# Binding the strand edges of a Massilia Vgr protein

An exposed β-strand edge poses a double chemical problem: its backbone needs hydrogen-bond partners in the proper register, and the side chains beside it need a complementary surface. The target here, the Gp5/type VI secretion system Vgr OB-fold domain-containing protein from Massilia, presents several such edges, with hydrophobic and charged residues close together.

Target sequence: MPKNMNQISQHDSAEPMRYVAATIKSVLGPTCEIDVGGVICVAEIATHILSVVKGQRVAVMDGGGEDGYLVIAAWPLHNKVADEPLSFDAATGTLRIQAARLNLAAVATIELHCGEARLRMTLDGKVHIEGIELLSAAIGSNKIEGASIDLN

Starting minibinder, 69 residues: GKDANLIDFELVLTKELKDIRFTLENDGKTYTLTIRKLDEDLVYLVSENSDGDAHAQRLPLIDPADVPN

Predicted starting complex, target first:
Amino acid sequence: MPKNMNQISQHDSAEPMRYVAATIKSVLGPTCEIDVGGVICVAEIATHILSVVKGQRVAVMDGGGEDGYLVIAAWPLHNKVADEPLSFDAATGTLRIQAARLNLAAVATIELHCGEARLRMTLDGKVHIEGIELLSAAIGSNKIEGASIDLN
Amino acid sequence: GKDANLIDFELVLTKELKDIRFTLENDGKTYTLTIRKLDEDLVYLVSENSDGDAHAQRLPLIDPADVPN
Repeated sequence: MPKNMNQISQHDSAEPMRYVAATIKSVLGPTCEIDVGGVICVAEIATHILSVVKGQRVAVMDGGGEDGYLVIAAWPLHNKVADEPLSFDAATGTLRIQAARLNLAAVATIELHCGEARLRMTLDGKVHIEGIELLSAAIGSNKIEGASIDLN
Repeated sequence: GKDANLIDFELVLTKELKDIRFTLENDGKTYTLTIRKLDEDLVYLVSENSDGDAHAQRLPLIDPADVPN
């Protein structure tokens, strides 16, 4: 004999949206790997989320079926995880790097400037140094070598 | 320790950008930064350091004609 307590069911949707908490396990760029209840899944990152950090707690929309997972929000970091020596200015497209040492590889053109001072290096092997004043000085020897040297 | 003689370097991210990789050292940590073009107007910067910290972010690209002189 089944006994029924009259419980009010509040479920009235056949396709409820599901949101789950997850932890970011790796960053891949526009996607990431998340840990959802001990299972590693790939999720897309919603376009309004500008950055994510490994170890960050996130809210993930489970689209169900073929829609997959979408990271829609990120919890604040309680401990600072990335104190990076860089900043970005979106208005000028400028990435600023402050570091004790910087190594650059596989670039087509490198251009450094400060006001009128400019250093440019290009893939064809040209190096241009331009400025209002140039000073080349050494405690030891200061060598200039080339097939020809023009002094104006 | 920190050094007052840090390199201060600006890189303008234009639509002519190819995928690039930086390595840098700061504050006793080594960073690997990978910039990978996603589409005509957007790159992803992925940063990873020697402590295992990792970060990804979207950065817009500007038209080369708009680069400040």

Binder strand 1 pairs with target L95 to A99, strand 2 with the target segment beginning at A100, and strand 5 with target L50 to K54. Strands 3 and 4 contribute side chains. Each round alters the parent sequence, meaning the best design so far, and is compared with it. All structures and binding changes are computed predictions, not laboratory measurements.

## Round 1: A54P

A54P is predicted to diminish binding sharply. In the parent sequence, binder A54 shares a backbone hydrogen bond with target K54; the variant cannot be placed reliably on the target. Proline lacks an amide hydrogen and restricts the backbone, so it probably disrupts this strand pairing. Alanine stays.

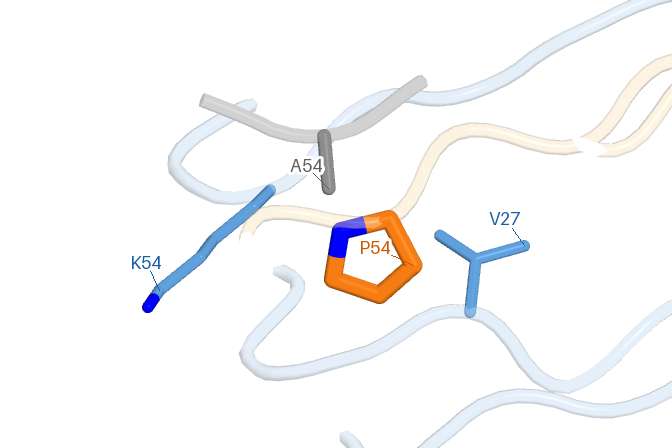
A54P near target V27 and K54, with the old side chain in gray, the new one in orange and target residues in blue. Each close-up shows one of several predicted models, with close polar atoms joined by dashes; the discussion ignores those that don't recur across predictions.

## Round 2: L11M

L11M ranks better and enters the parent sequence. This strand 1 position keeps its backbone hydrogen bond to target L95 and now also rests its side chain against that leucine, while binder L33 reaches target I97. Methionine's longer, flexible chain may fit this hydrophobic surface more easily.

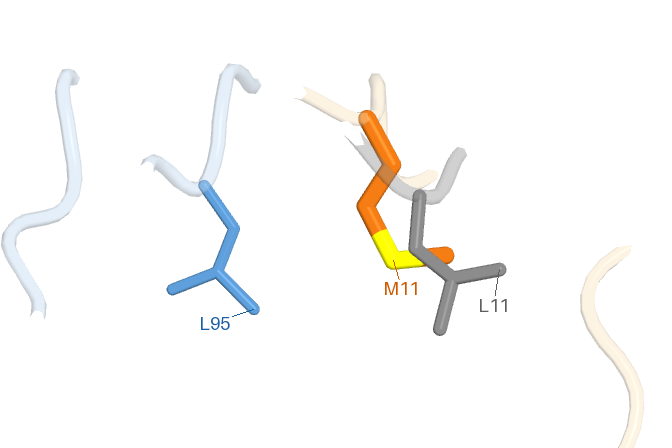
L11M beside target L95.

## Round 3: L24E/H55T/P68S

L24E/H55T/P68S scores far below the parent sequence and is dropped. Beforehand, binder L24 lies among target P85, A99 and L102, binder H55 hydrogen-bonds to target E84, and binder P68 touches target T92. The variant has no dependable bound arrangement. Burying a carboxylate at position 24 is a plausible cause, though no substitution is isolated.

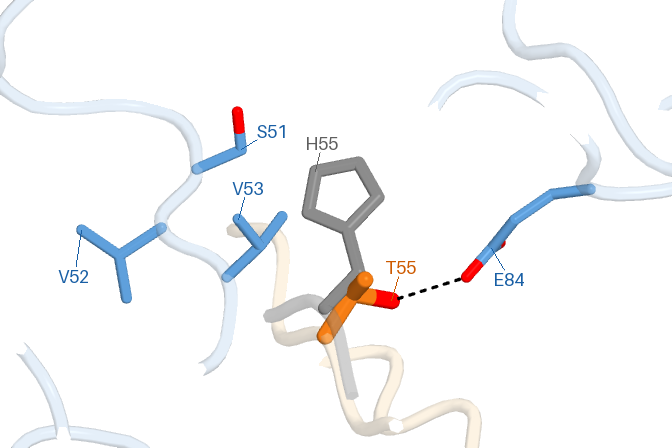
H55T with target S51, V52, V53 and E84.

## Round 4: S47H

With S47H, the design is expected to be a weaker binder, so serine remains. This strand 4 residue trades a hydrogen bond to target E84 for contact with target L86, and binder L33 and H55 lose packing against target I97 and E84, respectively. The ring may be too bulky for this space.

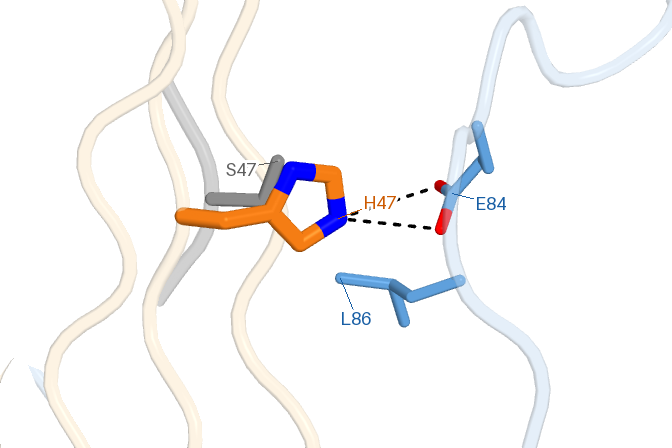
S47H near target E84 and L86.

## Round 5: P60M

P60M is predicted to destabilize the complex and is set aside. Binder P60, at the end of strand 5, sits against target F88, whereas methionine only grazes F88 and A90. Binder L45 also loses target L95. Proline's compact, rigid ring probably suits the aromatic surface better than a flexible chain.

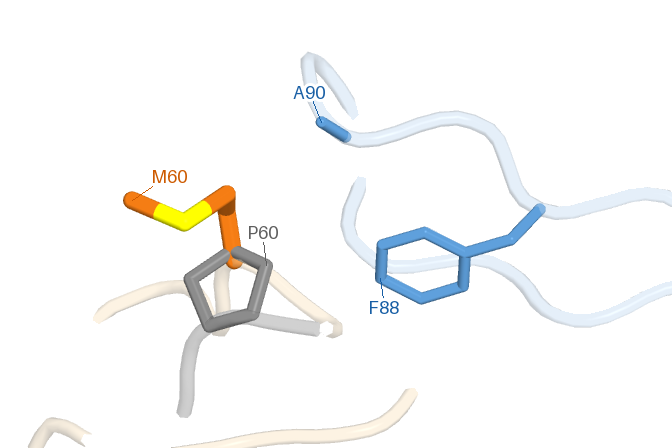
P60M beside target F88 and A90.

## Round 6: E10V/S47F/H55I

E10V/S47F/H55I ranks far worse, leaving the parent sequence unchanged. Binder E10 originally lies against target T94 and R96, and binder S47 and H55 hydrogen-bond to target E84. With all three nonpolar, the model finds no convincing complex. Crowding at position 47 would fit round 4, but lost polar interactions could also contribute.

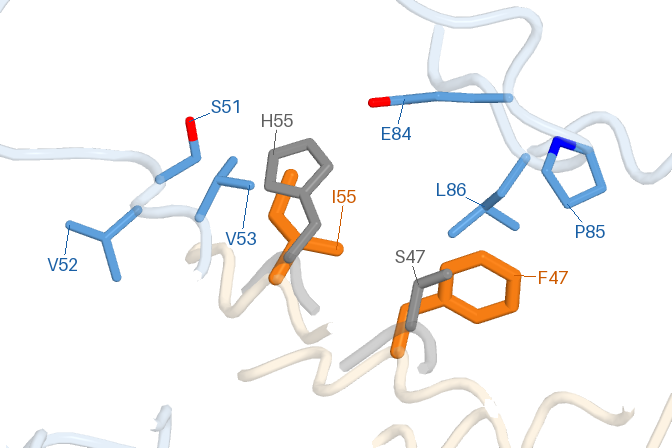
H55I and S47F with target S51 to V53 and E84 to L86.

## Round 7: D3Y/Y31K

D3Y/Y31K is predicted to diminish binding greatly and is not kept. Binder loop position 3 has no lasting target contact in either form. On strand 3, Y31 covers target P85, which lysine scarcely reaches, and binder S47 and H55 lose their hydrogen bonds to target E84. Loss of the aromatic cover is a likely but unproven explanation.

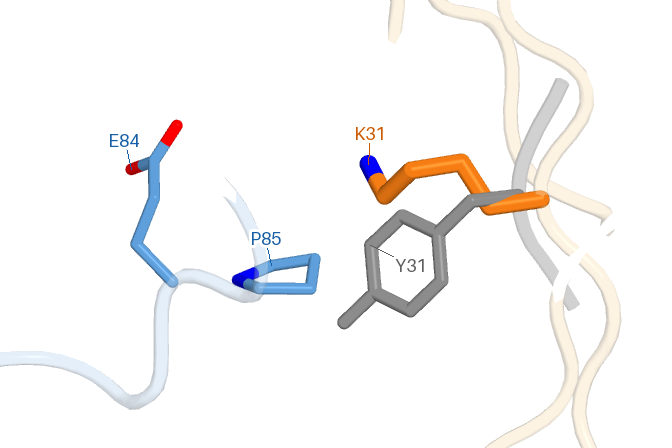
Y31K near target E84 and P85.

## Round 8: R21D/N26Y/A56S

R21D/N26Y/A56S is predicted to boost binding, and all three substitutions carry forward. On strand 2, binder N26 contacts target P85 and A99; tyrosine spreads across D83, E84, P85 and Q98 and hydrogen-bonds to the D83 backbone. On strand 5, S56 retains alanine's contacts with target V27 and V52 and adds a hydrogen bond to the target G29 backbone.

These additions may outweigh the losses: position 21 gives up backbone pairing with target A105, and binder S47 and H55 no longer hydrogen-bond to target E84. Credit cannot be assigned to one substitution.

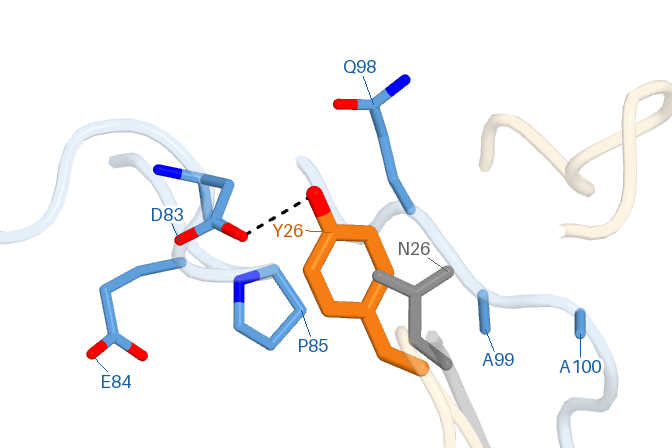
N26Y with target D83 to P85 and Q98 to A100.

## Round 9: H55R

H55R scores about level with the parent sequence, which stands. Like histidine, arginine hydrogen-bonds to target S51 and touches target V53, although packing against S51 fades here and at binder Q57. Either polar side chain appears adequate.

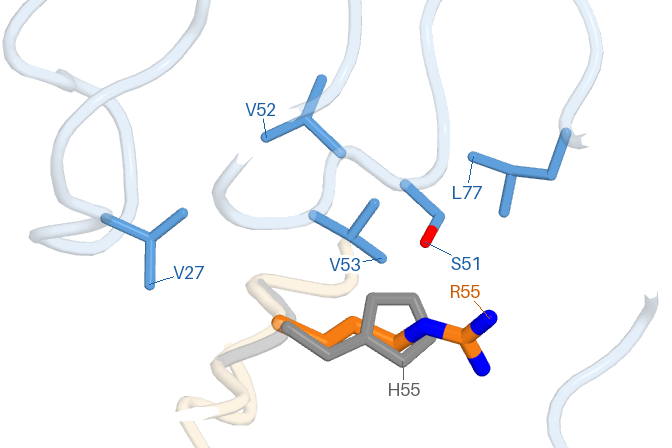
H55R with target V27, S51, V52, V53 and L77.

## Round 10: D21M

Predicted binding is essentially unchanged by D21M, and aspartate stays. Both residues merely brush target L104 and A105, suggesting that this side chain contributes little. Binder Y26 loses its hydrogen bond to the target D83 backbone without evident cost.

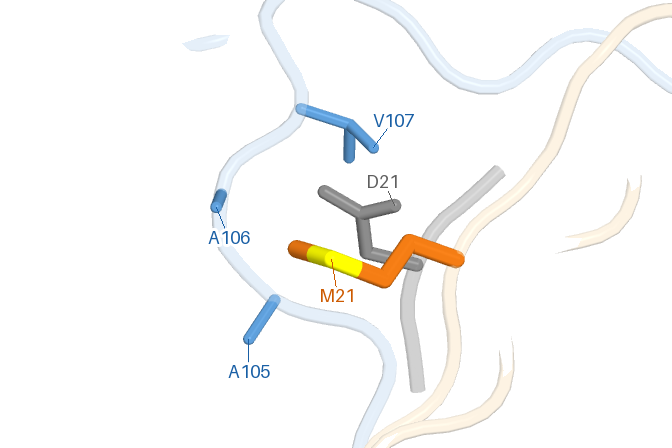
D21M near target A105, A106 and V107.

## Round 11: Y44F/S47V

Y44F/S47V ranks about the same and is not adopted. On strand 4, phenylalanine covers target G29 and P30 as tyrosine does, so the hydroxyl seems dispensable. Binder V47 meets target L86 more fully than serine. Binder H55 regains its hydrogen bond to target E84 while binder Y26 loses part of its footprint, and these shifts may cancel.

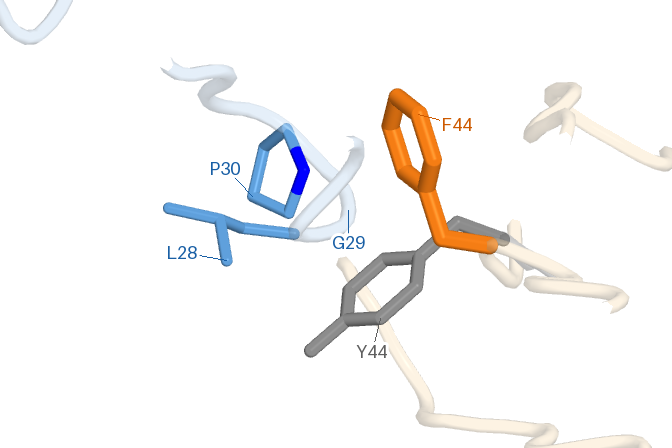
Y44F beside target L28, G29 and P30.

## Round 12: L33M/V46I

L33M/V46I is expected to bind about as well as the parent sequence, which is retained. Methionine preserves strand 3's contact with target L86. Isoleucine settles against target L28 and G29, which binder V46 only skims. Both sites seem to tolerate conservative hydrophobic changes, but the extra contact brings no clear benefit.

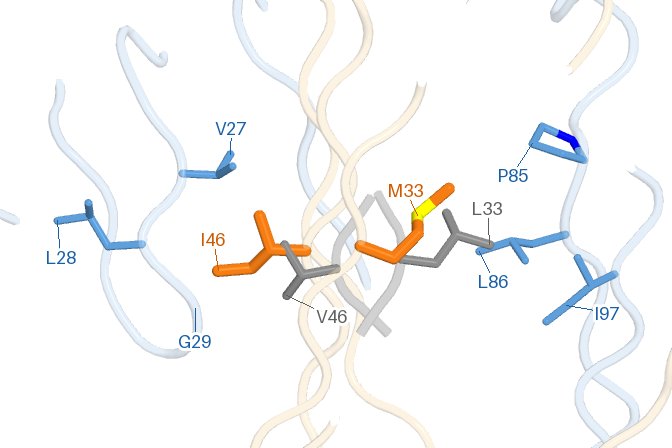
V46I and L33M with target V27 to G29, P85, L86 and I97.

## Round 13: Y26F/L45K

Y26F/L45K scores below the parent sequence and is discarded. Binder F26 keeps target P85 and Q98 but loses D83 and E84. Binder L45 nestles against target L86 and L95, whereas lysine makes only glancing contact with L86. Since the D83 hydrogen bond disappears harmlessly in rounds 10 to 12, a charge in this leucine patch is the likelier cause.

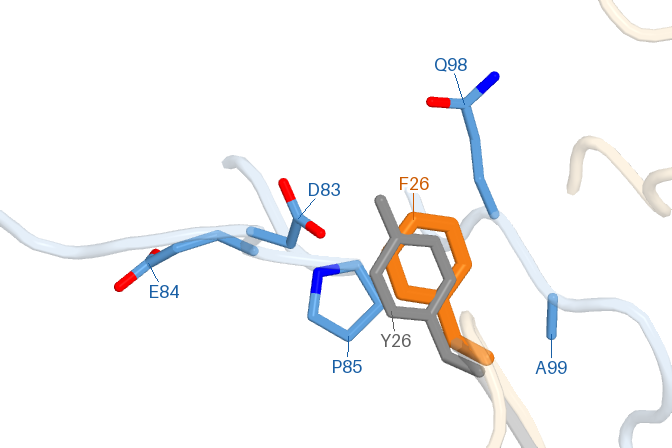
Y26F with target D83, E84, P85, Q98 and A99.

## Round 14: L13F/G52S

L13F/G52S is predicted to destabilize the complex severely, and neither substitution is kept. Binder loop residue 13 still contacts target F88 and L95 and pairs with G93, and binder residue 52 keeps its backbone hydrogen bond to target K54. Binder M11 loses its packing against target L95, but the contacts hardly explain so large a drop. Crowding by phenylalanine or loss of glycine's backbone freedom is possible.

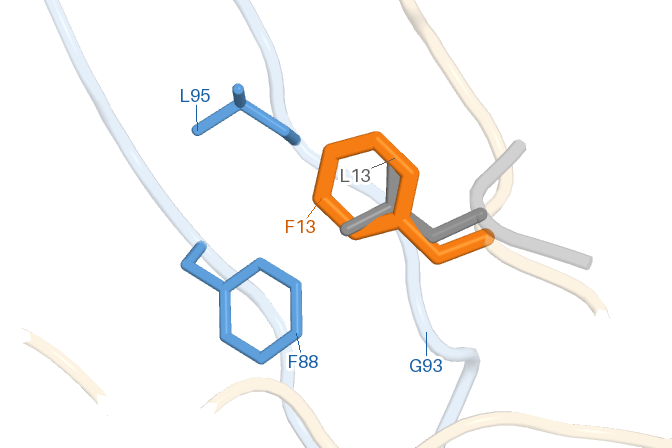
L13F among target F88, G93 and L95.

## Round 15: S56H

S56H leaves the ranking about where it is, so serine stays. Histidine preserves the hydrogen bonds to target G29 and V52 and extends its side-chain contacts from V27 to I45 and V52. Reduced contact at binder Y26 and A54 may offset this gain. The position appears to have room for a larger polar residue.

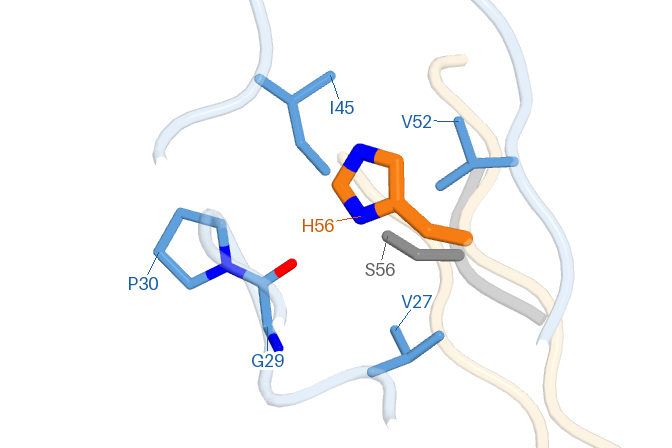
S56H with target V27, G29, P30, I45 and V52.

## Round 16: I20Y/L45W/R58Y

A weaker binder is expected from I20Y/L45W/R58Y, and the parent sequence holds. Binder position 20 remains peripheral. Tryptophan 45 adds target S87 and F88 to leucine's contacts, while binder P60 loses F88. Binder Y58 keeps backbone pairing with target L50 but lacks arginine's hydrogen bond to the target A46 backbone and its contact with T47. Either crowding or the loss of arginine's long-reaching donor could be responsible.

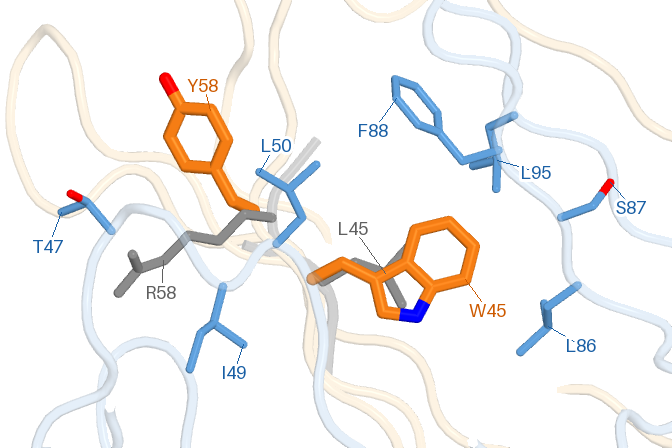
R58Y and L45W with target T47, I49, L50, L86 to F88 and L95.

## Round 17: L33V/L42W

L33V/L42W scores above the parent sequence and replaces it. The smaller valine still contacts target L86, and binder F22 now reaches that leucine too. On strand 4, W42 lightly touches target L50, where L42 has no persistent contact. Binder H55 and Q57 lose packing against target S51. Valine may make room for F22, or tryptophan may steady the binder's sheet; their effects are not separated.

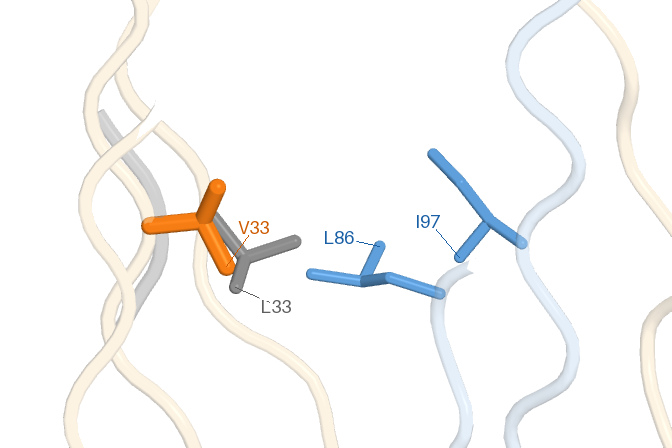
L33V near target L86 and I97.

## Round 18: F9L/M11L/H55R

F9L/M11L/H55R makes no appreciable difference to predicted binding and is not carried forward. Strand 1 keeps its backbone pairing. Binder L9 retains target I97 but loses L102 and L112, binder L11 shifts its side-chain contact from target L95 to I97, and binder R55 touches target V53 without bonding to S51. Methionine's advantage in round 2 may therefore depend on its neighbors.

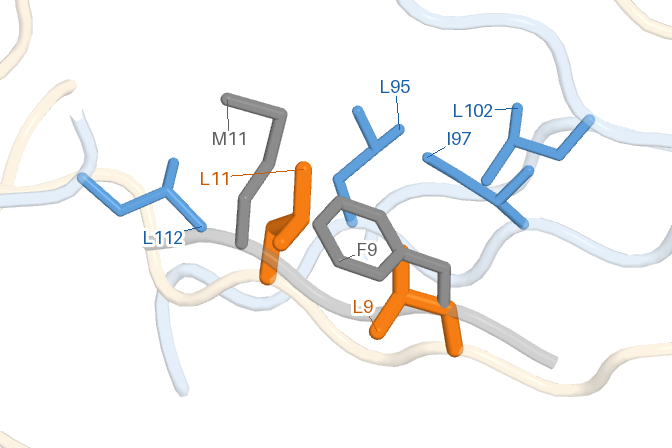
F9L and M11L with target L95, I97, L102 and L112.

## Round 19: L6F/D21T/V46A

L6F/D21T/V46A ranks worse and is dropped. Binder loop position 6 exchanges side-chain contact with target A99 for a backbone hydrogen bond. Binder T21 loses the pairing with target A105 that D21 makes in the current parent sequence, and binder A46 no longer reaches target V27. Binder F9, F22 and L45 also shed contacts, so thinner hydrophobic packing is a reasonable inference.

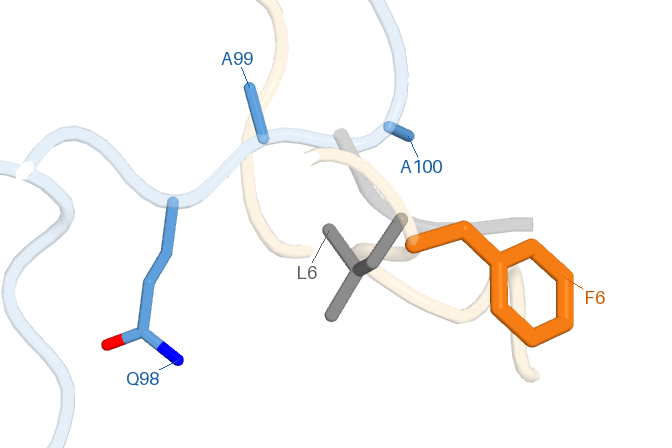
L6F beside target Q98, A99 and A100.

## The resulting design

The best design is the round 17 variant, carrying L11M/R21D/N26Y/L33V/L42W/A56S. It ranks far better than the start, and its interface is predicted with confidence.

Final sequence: GKDANLIDFEMVLTKELKDIDFTLEYDGKTYTVTIRKLDEDWVYLVSENSDGDAHSQRLPLIDPADVPN

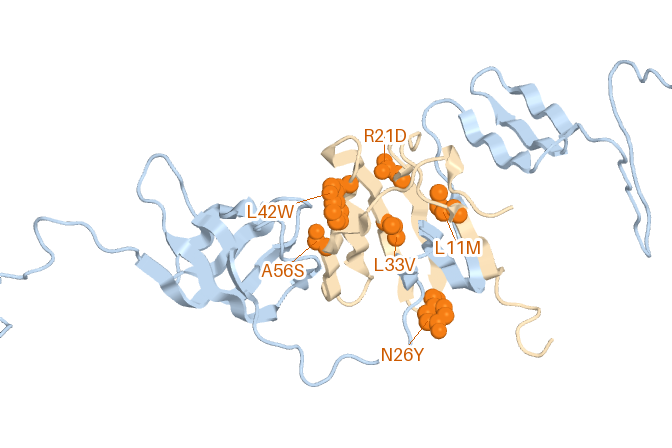
The final complex, with the target in pale blue, the binder in pale orange and side chains that differ from the start as orange spheres.

## What this target wants from a binder

The predictions favor backbone pairing along three binder stretches: positions 7 to 13 with target G93 to A99, positions 21 to 25 with target A100 to A105, and positions 54 to 58 with target L50 to K54. Beside these, they favor fitted hydrophobic side chains. Binder F9, M11, L13, F22, L24, V33 and L45 cover the surface formed by target L86, L95, I97 and L102. Binder Y26 and Y31 place aromatic rings at target P85, and binder P60 meets target F88. Tryptophan at 42 is favored together with valine at 33.

At the binder's more polar positions, the favored designs have histidine or arginine at 55, serine or histidine at 56, and arginine at 58. Position 44 accepts tyrosine or phenylalanine, 46 valine or isoleucine, and 47 a small residue such as serine or valine.

Single substitutions argue against proline at 54, histidine at 47 and methionine at 60. Combined substitutions warn, less certainly, against charge at 24, 31 or 45, extra bulk at 13, 45 or 52, β-branched residues at 55, and alanine at 46. Additional contact alone does not reliably improve predicted binding, so each new side chain should be judged together with its effect on the pairing and packing around it.